The target is a bacterial DUF3791 domain-containing protein.

Target sequence: MKCWSEEQKALTRTIIRNVDIVAFSFSLTGINKGCTLDHLDGRFGYIKLEDALSDCFRVYEYEHDSLQATYETLELLIEDGWKVST

Starting binder sequence: GKKSEEELRKELEEIIYKNLAKDMKENLKIYVKFKGIKTEEEAKKLLETIEEYLILRFGGIFSPELIERIMKSVRKELEKILKQ

Folding the sequences together gives this model.
């Protein structure tokens, strides 16, 4: 079964758990949506700053802003195959 | 003439500064409100944390001058938010 490395998972935990405002402020397209995420299956999404601050782990699809998934914990988000973009 | 590597680097750094400063300003307002940051001591700790994040993520890529410029802009915006 394919998964992200432990280093990539640890980075994801650190950035989202600590709400690393620098990571939330470096938009790829000049549109400030939040911290972008890559999925193992090729999907591209993001988590909003306000949601991360509220421990609300919702992932939106990047292009159309549709809700992709909601996770009860950050660990479940990581276990489902998401990591921060790097 | 032909642009030097230094001129191209400065142009790239200006683009990076503009985008990051804009996003930081928007995000600072949200962060400060949510965390209830009000005192100078709280603001100082936030600025130290942001600088640590910048150095950790970009210290080998961004010039020290760019990091310093970003931090000056962030400090100014944070002071503005706290005056309200």
């Amino acid at each position: 079964m394919k998964c992200w490395s432990e280093e990539q998972k640890a980075l994801t935990r650190t950035i989202i758990r600590n709400v690393d405002i620098v990571a939330f402020s470096f938009s790829l397209t000049g549109i400030n949506k939040g911290c972008t995420l890559d999925h193992l299956d090729g999907r591209f999404g993001y988590i909003k700053l306000e949601d991360a601050l509220s421990d609300c782990f919702r992932v939106y699809e990047y292009e159309h802003d549709s809700l992709q998934a909601t996770y009860e914990t950050l660990e479940l988000l990581i276990e489902d195959g998401w990591k921060v973009s790097t | 003439g032909k642009k030097s590597e230094e001129e191209l680097r400065k142009e790239l750094e200006e683009i990076i500064y503009k985008n990051l400063a804009k996003d930081m300003k928007e995000n600072l307002k949200i962060y400060v409100k949510f965390k209830g940051i009000k005192t100078e001591e709280e603001a100082k700790k936030l600025l130290e944390t942001i600088e640590e994040y910048l150095i950790l993520r970009f210290g080998g890529i961004f010039s020290p001058e760019l990091i310093e410029r970003i931090m000056k802009s962030v400090r100014k915006e944070l002071e503005k938010i706290l005056k309200q």

All structures and binding outcomes here are computed predictions, and none has been measured.

Can I order the binder with L28F and Y53F without worrying about losing binding? No, predicted binding falls far below that of the reference, the best design so far, which here is the starting one. In the binder's first helix, position 28 still rests against target I21, and in its second helix, position 53 still meets target D20 and V22. Nearby, however, binder M24 leaves target I21, and binder D23 stops hydrogen bonding to target S27. The larger ring at 28 may unsettle the fit, but this step cannot separate the two substitutions.

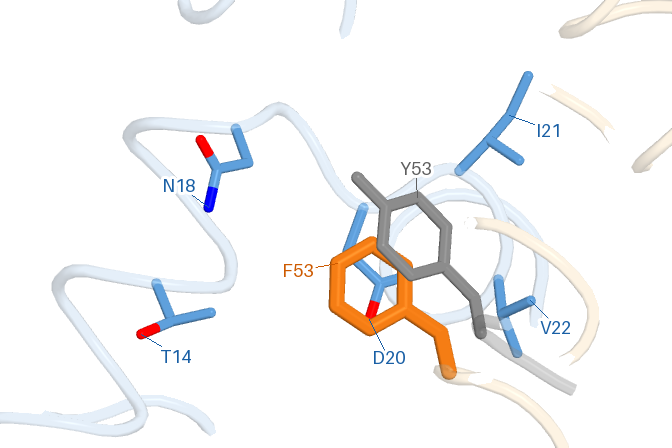
Y53F beside target D20, I21 and V22, with the old side chain in gray, the new one in orange and the target's residues in blue. Dashes in these pictures mark polar contacts in a single prediction; only those that persist from model to model count as bonds in the text.

Is it true that F34V with Y53R would leave binding unaffected? Yes, the prediction is essentially unchanged, and the reference stays. The small valine in the first helix keeps target L53 but gives up S54, while binder K35 moves against that same leucine. Arginine takes over the tyrosine's contacts with target D20 and V22, so neither position seems to require a ring. Binder D23 again lets go of target S27, this time without a net cost.

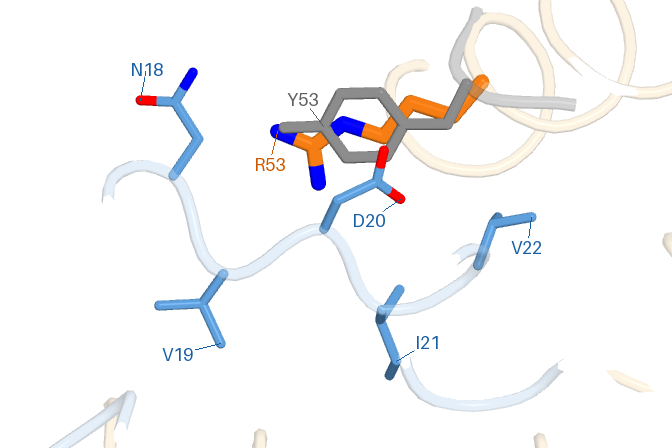
Y53R beside target D20, I21 and V22.

In what direction, if any, would Y31R with K35P move binding? Downward, the prediction says. Binder Y31 lies against a hydrophobic patch of target V19, I21 and L53, and arginine loses V19. Proline gives up the lysine's faint touch on target L53 and may strain the first helix. Binder M24 and L28 also leave target I21, and binder E26 loses its hydrogen bond to target N32. Either substitution could be responsible.

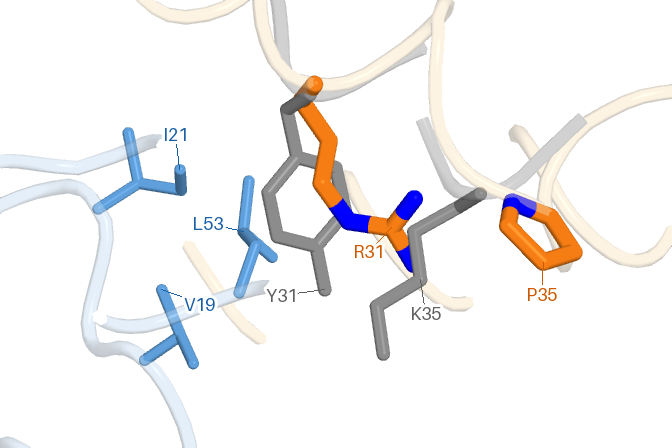
Y31R and K35P with target V19, I21 and L53.

Can I order I30K with Y31H and expect to keep binding? No, predicted binding drops sharply. In the reference, binder I30 sits against target L49 and E50, next to the patch covered by binder Y31. The variant cannot be placed reliably on the target, so there are no new contacts to read. Putting two more polar side chains on this largely greasy surface is a plausible cause.

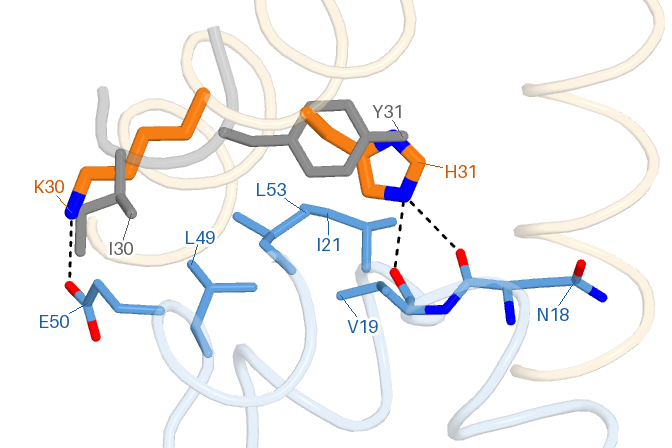
Y31H and I30K with target V19, I21, L49, E50 and L53.

Is it true that F58H would make no difference to binding? No, binding is predicted to rise. The phenylalanine, in the binder's second helix, lies against target V22 and F26, whereas histidine only grazes V22. A smaller, more polar ring may be easier to accommodate here, but the contacts do not explain the gain. F58H is carried forward, and this design becomes the reference.

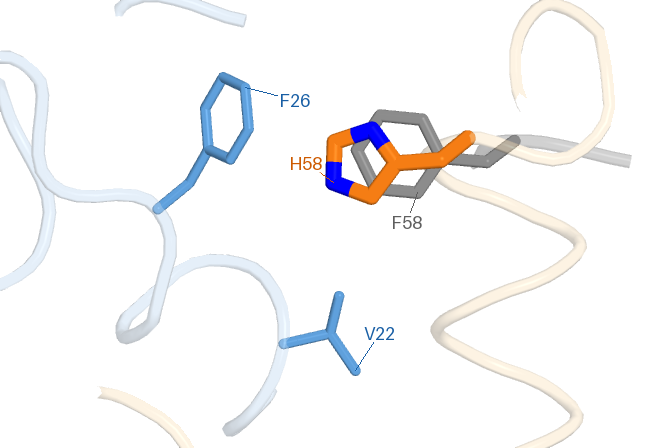
F58H beside target V22 and F26.

Which way, if at all, would Y31K with H58D move binding? Steeply downward, according to the prediction. Lysine stays on target I21 and hydrogen bonds to the backbone of target N18 and V19, but no longer covers L53. Aspartate at binder position 58 finds no lasting partner. Binder K22 and D23 also lose their hydrogen bonds to target G30 and S27, respectively. Whichever substitution matters more, the new backbone bonds do not make up for the losses.

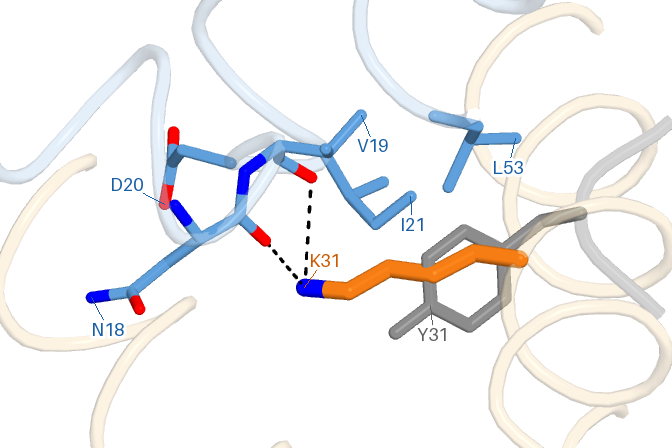
Y31K with target N18, V19, I21 and L53.

Can I order Y31L with F34L without putting binding at risk? No, binding likely drops. Leucine at binder position 31 keeps target I21 and L53 but misses V19. Leucine at 34 trades target S54 for E50 while keeping L53, which binder K35 now also meets. Further back along the helix, binder K22 loses its hydrogen bond to target G30, and binder E26 and N27 lose theirs to target N32. Keeping both positions hydrophobic is apparently not enough.

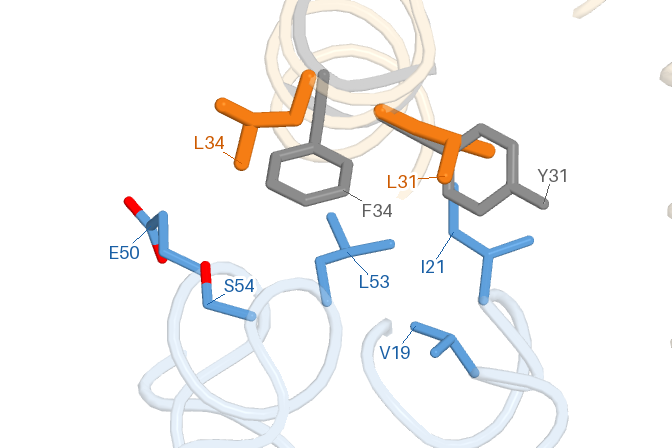
Y31L and F34L with target V19, I21, E50, L53 and S54.

Is it true that I30D would leave binding where it is? No, a large drop is predicted. Isoleucine fits against L49 and E50 in a target helix, while aspartate abandons both and only brushes target L53. Binder K22 and D23 also stop hydrogen bonding to the target loop at G30 and S27. A short, negative side chain is a poor partner for a leucine and a glutamate. Since lysine here was also part of a large predicted loss, the likely need is for a nonpolar side chain.

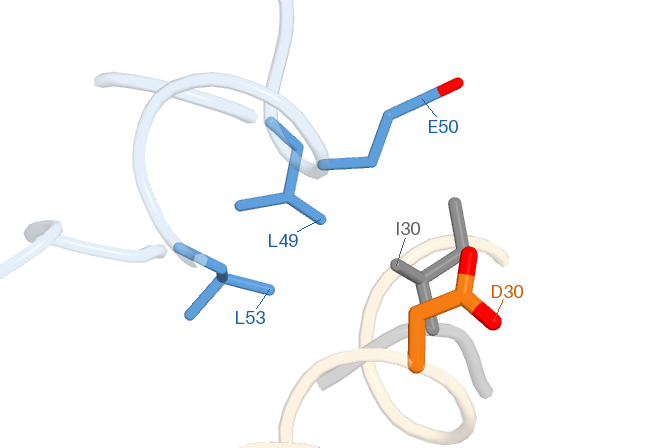
I30D with target L49, E50 and L53.

In what direction, if any, would L28K move binding? Far downward, in the prediction. Binder L28 rests on target I21, and with lysine in its place no dependable arrangement of the complex emerges. The charge may disturb that hydrophobic contact or the packing of the binder's own helices. Together with the step that included phenylalanine here, this suggests that both size and nonpolar character matter.

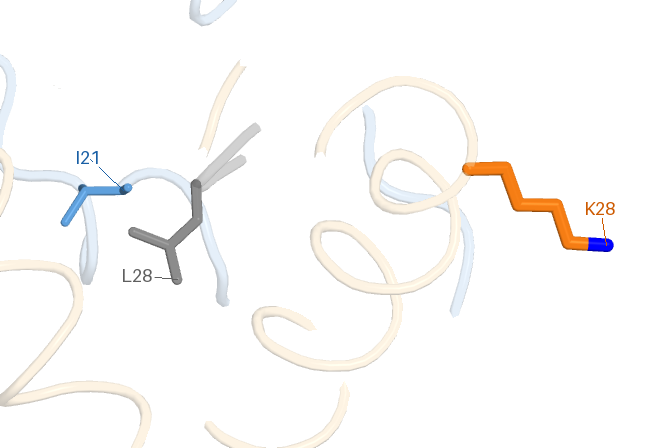
L28K near target I21, with the variant laid onto the earlier design's pose.

Can I order L20M with E26D without worrying about binding? Yes, predicted binding holds steady, and the reference is unchanged. In the first helix, methionine keeps the leucine's contact with target F26 but loses S25. Aspartate, shorter than glutamate, no longer reaches target N32. Binder N27 also loses its hydrogen bond to that asparagine, and binder K22 its bond to target G30. These polar links appear to be dispensable in this setting.

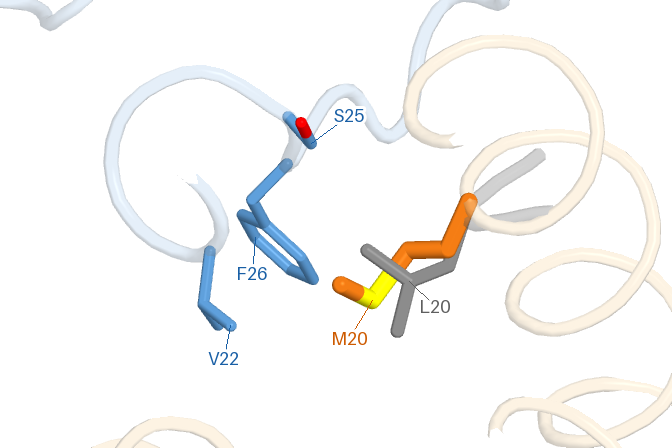
L20M with target V22, S25 and F26.

Is it true that D23N with Y53N would leave binding unaffected? No, the prediction improves. Binder D23 hydrogen bonds to the side chain and backbone of target S27. Asparagine bonds to the backbone of target S25 instead, while still lying against S25 and N32. Unlike aspartate, its amide can donate a hydrogen bond to a backbone carbonyl, which may suit this spot.

At binder position 53, asparagine keeps the contacts with target D20 and V22. Elsewhere, binder N19 gains target G30 and binder N27 leaves target I21. The credit belongs to the pair, and both substitutions join F58H in the new reference.

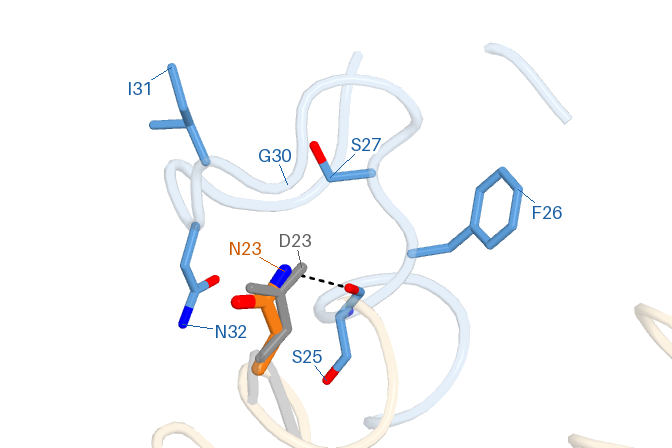
D23N with target S25, S27, G30 and N32.

Where, if anywhere, would M24I with F34V take binding? Nowhere much; the prediction stays put, as does the reference. Isoleucine keeps the methionine's contact with target S25 and adds I21, although binder I50 withdraws from I21. Valine holds target L53 as phenylalanine did, joined by binder K35, and binder N53 gains a hydrogen bond to target D20. Extra contacts evidently need not add up to stronger predicted binding.

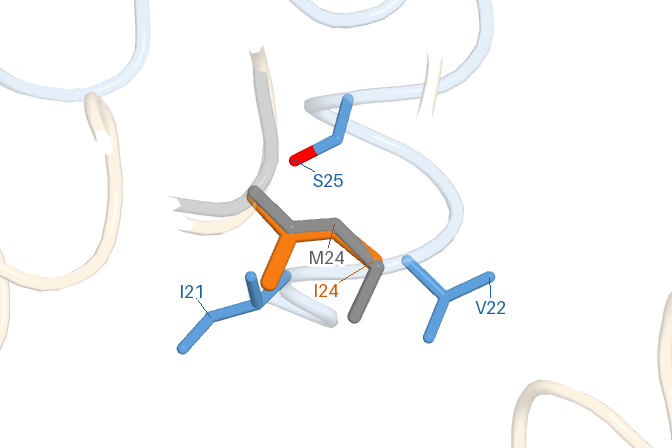
M24I with target I21, V22 and S25.

Can I order E26I without fear of losing binding? Yes, binding is expected to stay about level. Binder E26 hydrogen bonds to N32 in the target loop, whereas isoleucine cannot and only skims that residue. As the step with aspartate here also suggested, this bond seems to contribute little, perhaps because water can replace it. The reference keeps its glutamate.

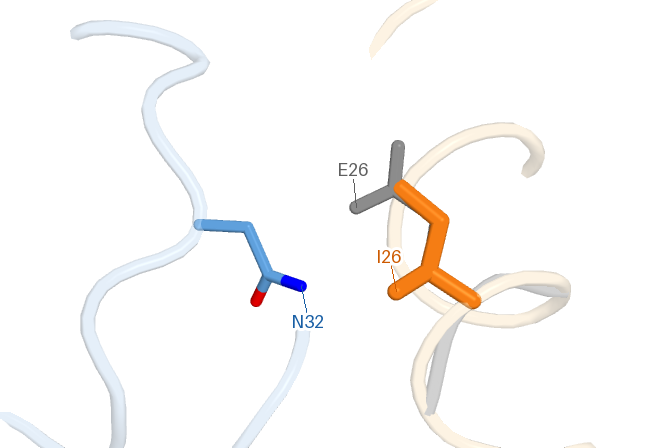
E26I beside target N32.

Is it true that F34L alone would leave binding unaffected? Yes, essentially so in the prediction, and it is not carried forward. Leucine keeps the phenylalanine's contact with target L53 and adds E50, while binder K35 also settles against L53. A smaller hydrophobic side chain seems sufficient here. That points to Y31L as the likelier cause of the earlier predicted drop with Y31L and F34L, though the reference has changed since then.

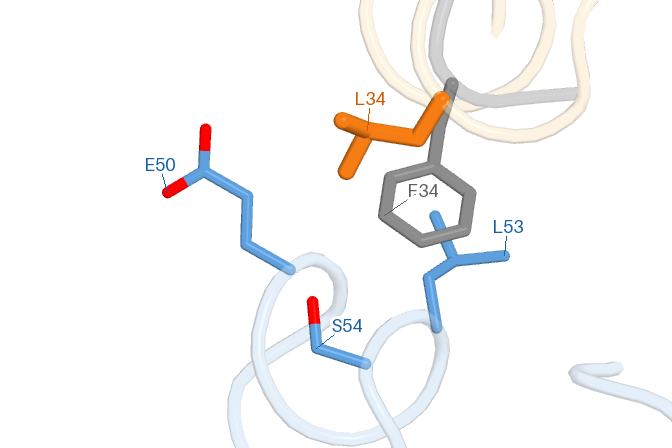
F34L with target E50, L53 and S54.

In what direction, if any, would N19S with N53H move binding? In neither; predicted binding is about the same, so the reference stands. Binder N19, in the first helix, lies against target G30, and the shorter serine makes only glancing contact with G30 and S27. Histidine meets target D20 and V22 just as asparagine does, another sign that binder position 53 accepts varied shapes.

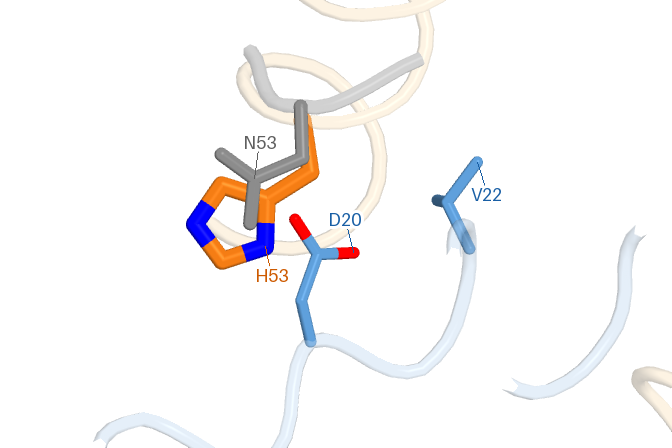
N53H beside target D20 and V22.

Can I order N27L with F34W and count on keeping binding? No, a large loss is predicted. Binder N27 hydrogen bonds to target S25, N32 and the backbone of F24. Leucine still sits against target F24, S25 and L49, but its side chain can form none of those bonds. Tryptophan covers target L53 and S54 and bonds to the backbone of L53. Meanwhile, binder N19 leaves target G30 and binder E26 loses its bond to N32. Stripping the polar network from position 27 is a plausible cause, but the tryptophan's bulk cannot be ruled out.

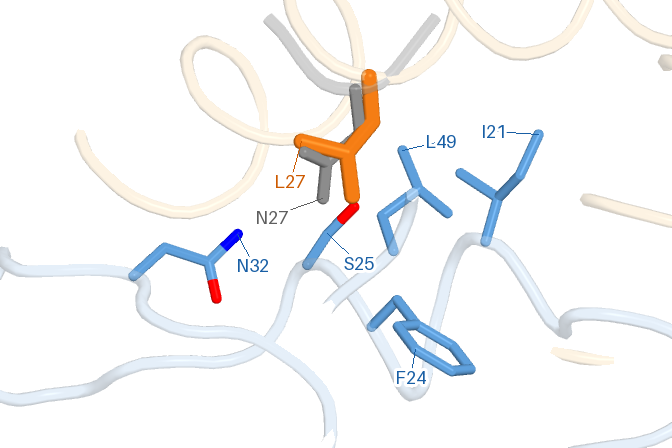
N27L with target F24, S25, N32 and L49.

Is it true that N53D would have no effect on binding? Yes, the prediction barely moves, and the reference keeps its asparagine. Aspartate preserves the contacts with target D20 and V22, although it brings a negative charge close to D20. Like charges repel, but exposure to water or the nearby binder R57 may soften the penalty.

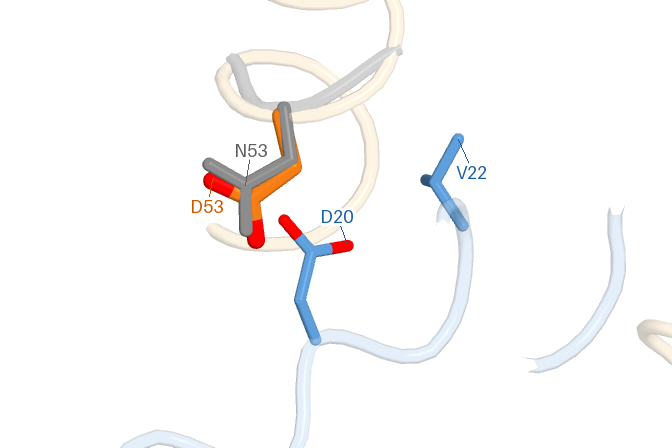
N53D beside target D20 and V22.

Which way, if at all, would E26R with N53D move binding? Downward, the prediction says. Arginine keeps the glutamate's hydrogen bond to target N32. Aspartate again sits near the like charge of target D20, but now without fitting against D20 and V22. Binder L20 and H58 both leave target F26, on which they rest in this reference, and binder R57 leaves target I15. Because N53D alone was tolerated, the arginine or the combination seems responsible, though the local contacts do not show why.

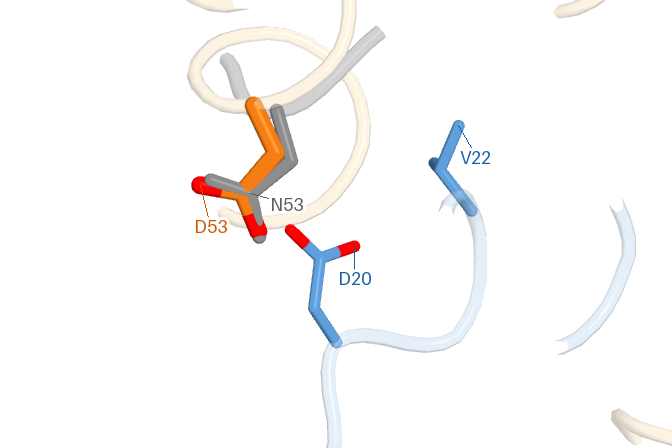
N53D, in the variant that also carries E26R, beside target D20 and V22.

Can I order L46W with R57Y without worrying about losing binding? No, predicted binding falls a long way. In the second helix, binder L46 only grazes target I21, and tryptophan makes no consistent contact. Binder R57 lies along target I15 and V22 and forms a salt bridge with D20, all of which tyrosine exchanges for contact with T14. Binder N53 comes away from target D20 and V22, and binder H58 from F26.

In return, binder L20 gains target V22, and binder Y31 hydrogen bonds to the backbone of target V19 and I21, but these do not compensate. The missing salt bridge and crowding by tryptophan are both plausible causes.

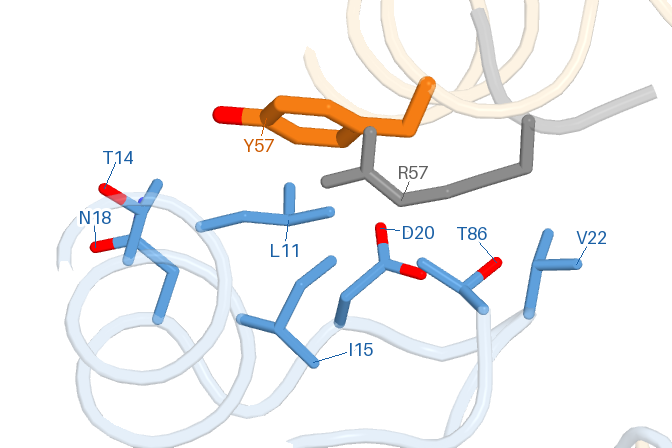
R57Y with target T14, I15, D20 and V22.

The best design overall carries D23N, Y53N and F58H. It is predicted to bind far better than the starting design, and its interface is modelled with confidence.

Final binder sequence: GKKSEEELRKELEEIIYKNLAKNMKENLKIYVKFKGIKTEEEAKKLLETIEENLILRHGGIFSPELIERIMKSVRKELEKILKQ

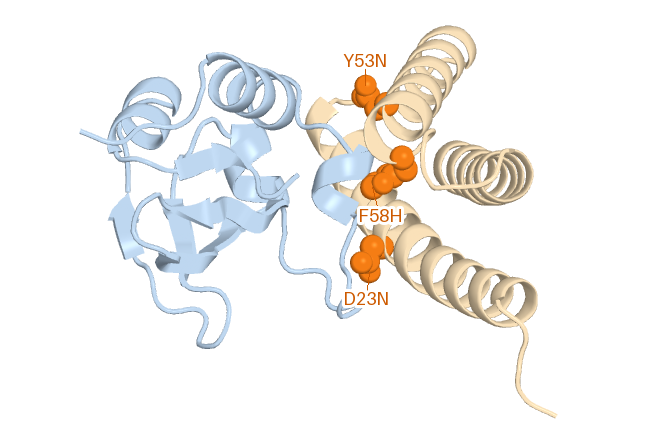
The whole final complex, with the target in pale blue, the binder in pale orange and the side chains that differ from the start as orange spheres.

Against this target, the predictions favor hydrophobic cover from the binder's first helix over target V19, I21, L49 and L53. The clearest evidence is for binder L28 and I30, where a single charged substitution causes a large predicted loss. Binder Y31 also looks worth keeping, since every variant replacing it fares worse, although each has a second substitution.

Around target F24, S25 and N32, the predictions favor neutral amides that can hydrogen bond to the backbone, as binder N23 and N27 do. On the second helix, they favor histidine over phenylalanine at 58 and keeping R57 opposite target D20, with binder I50 and L54 resting on target I21 and V22. The support for N23, N27 and R57 comes only from paired substitutions.

There is more freedom at binder position 34, where leucine or valine can cover target L53, and at 53, which accepts several polar side chains. The hydrogen bond from binder position 26 appears optional. The predictions argue against charges at 28 and 30, and, less firmly, against arginine at 26, proline at 35 and bulkier rings at 28, 34 and 46.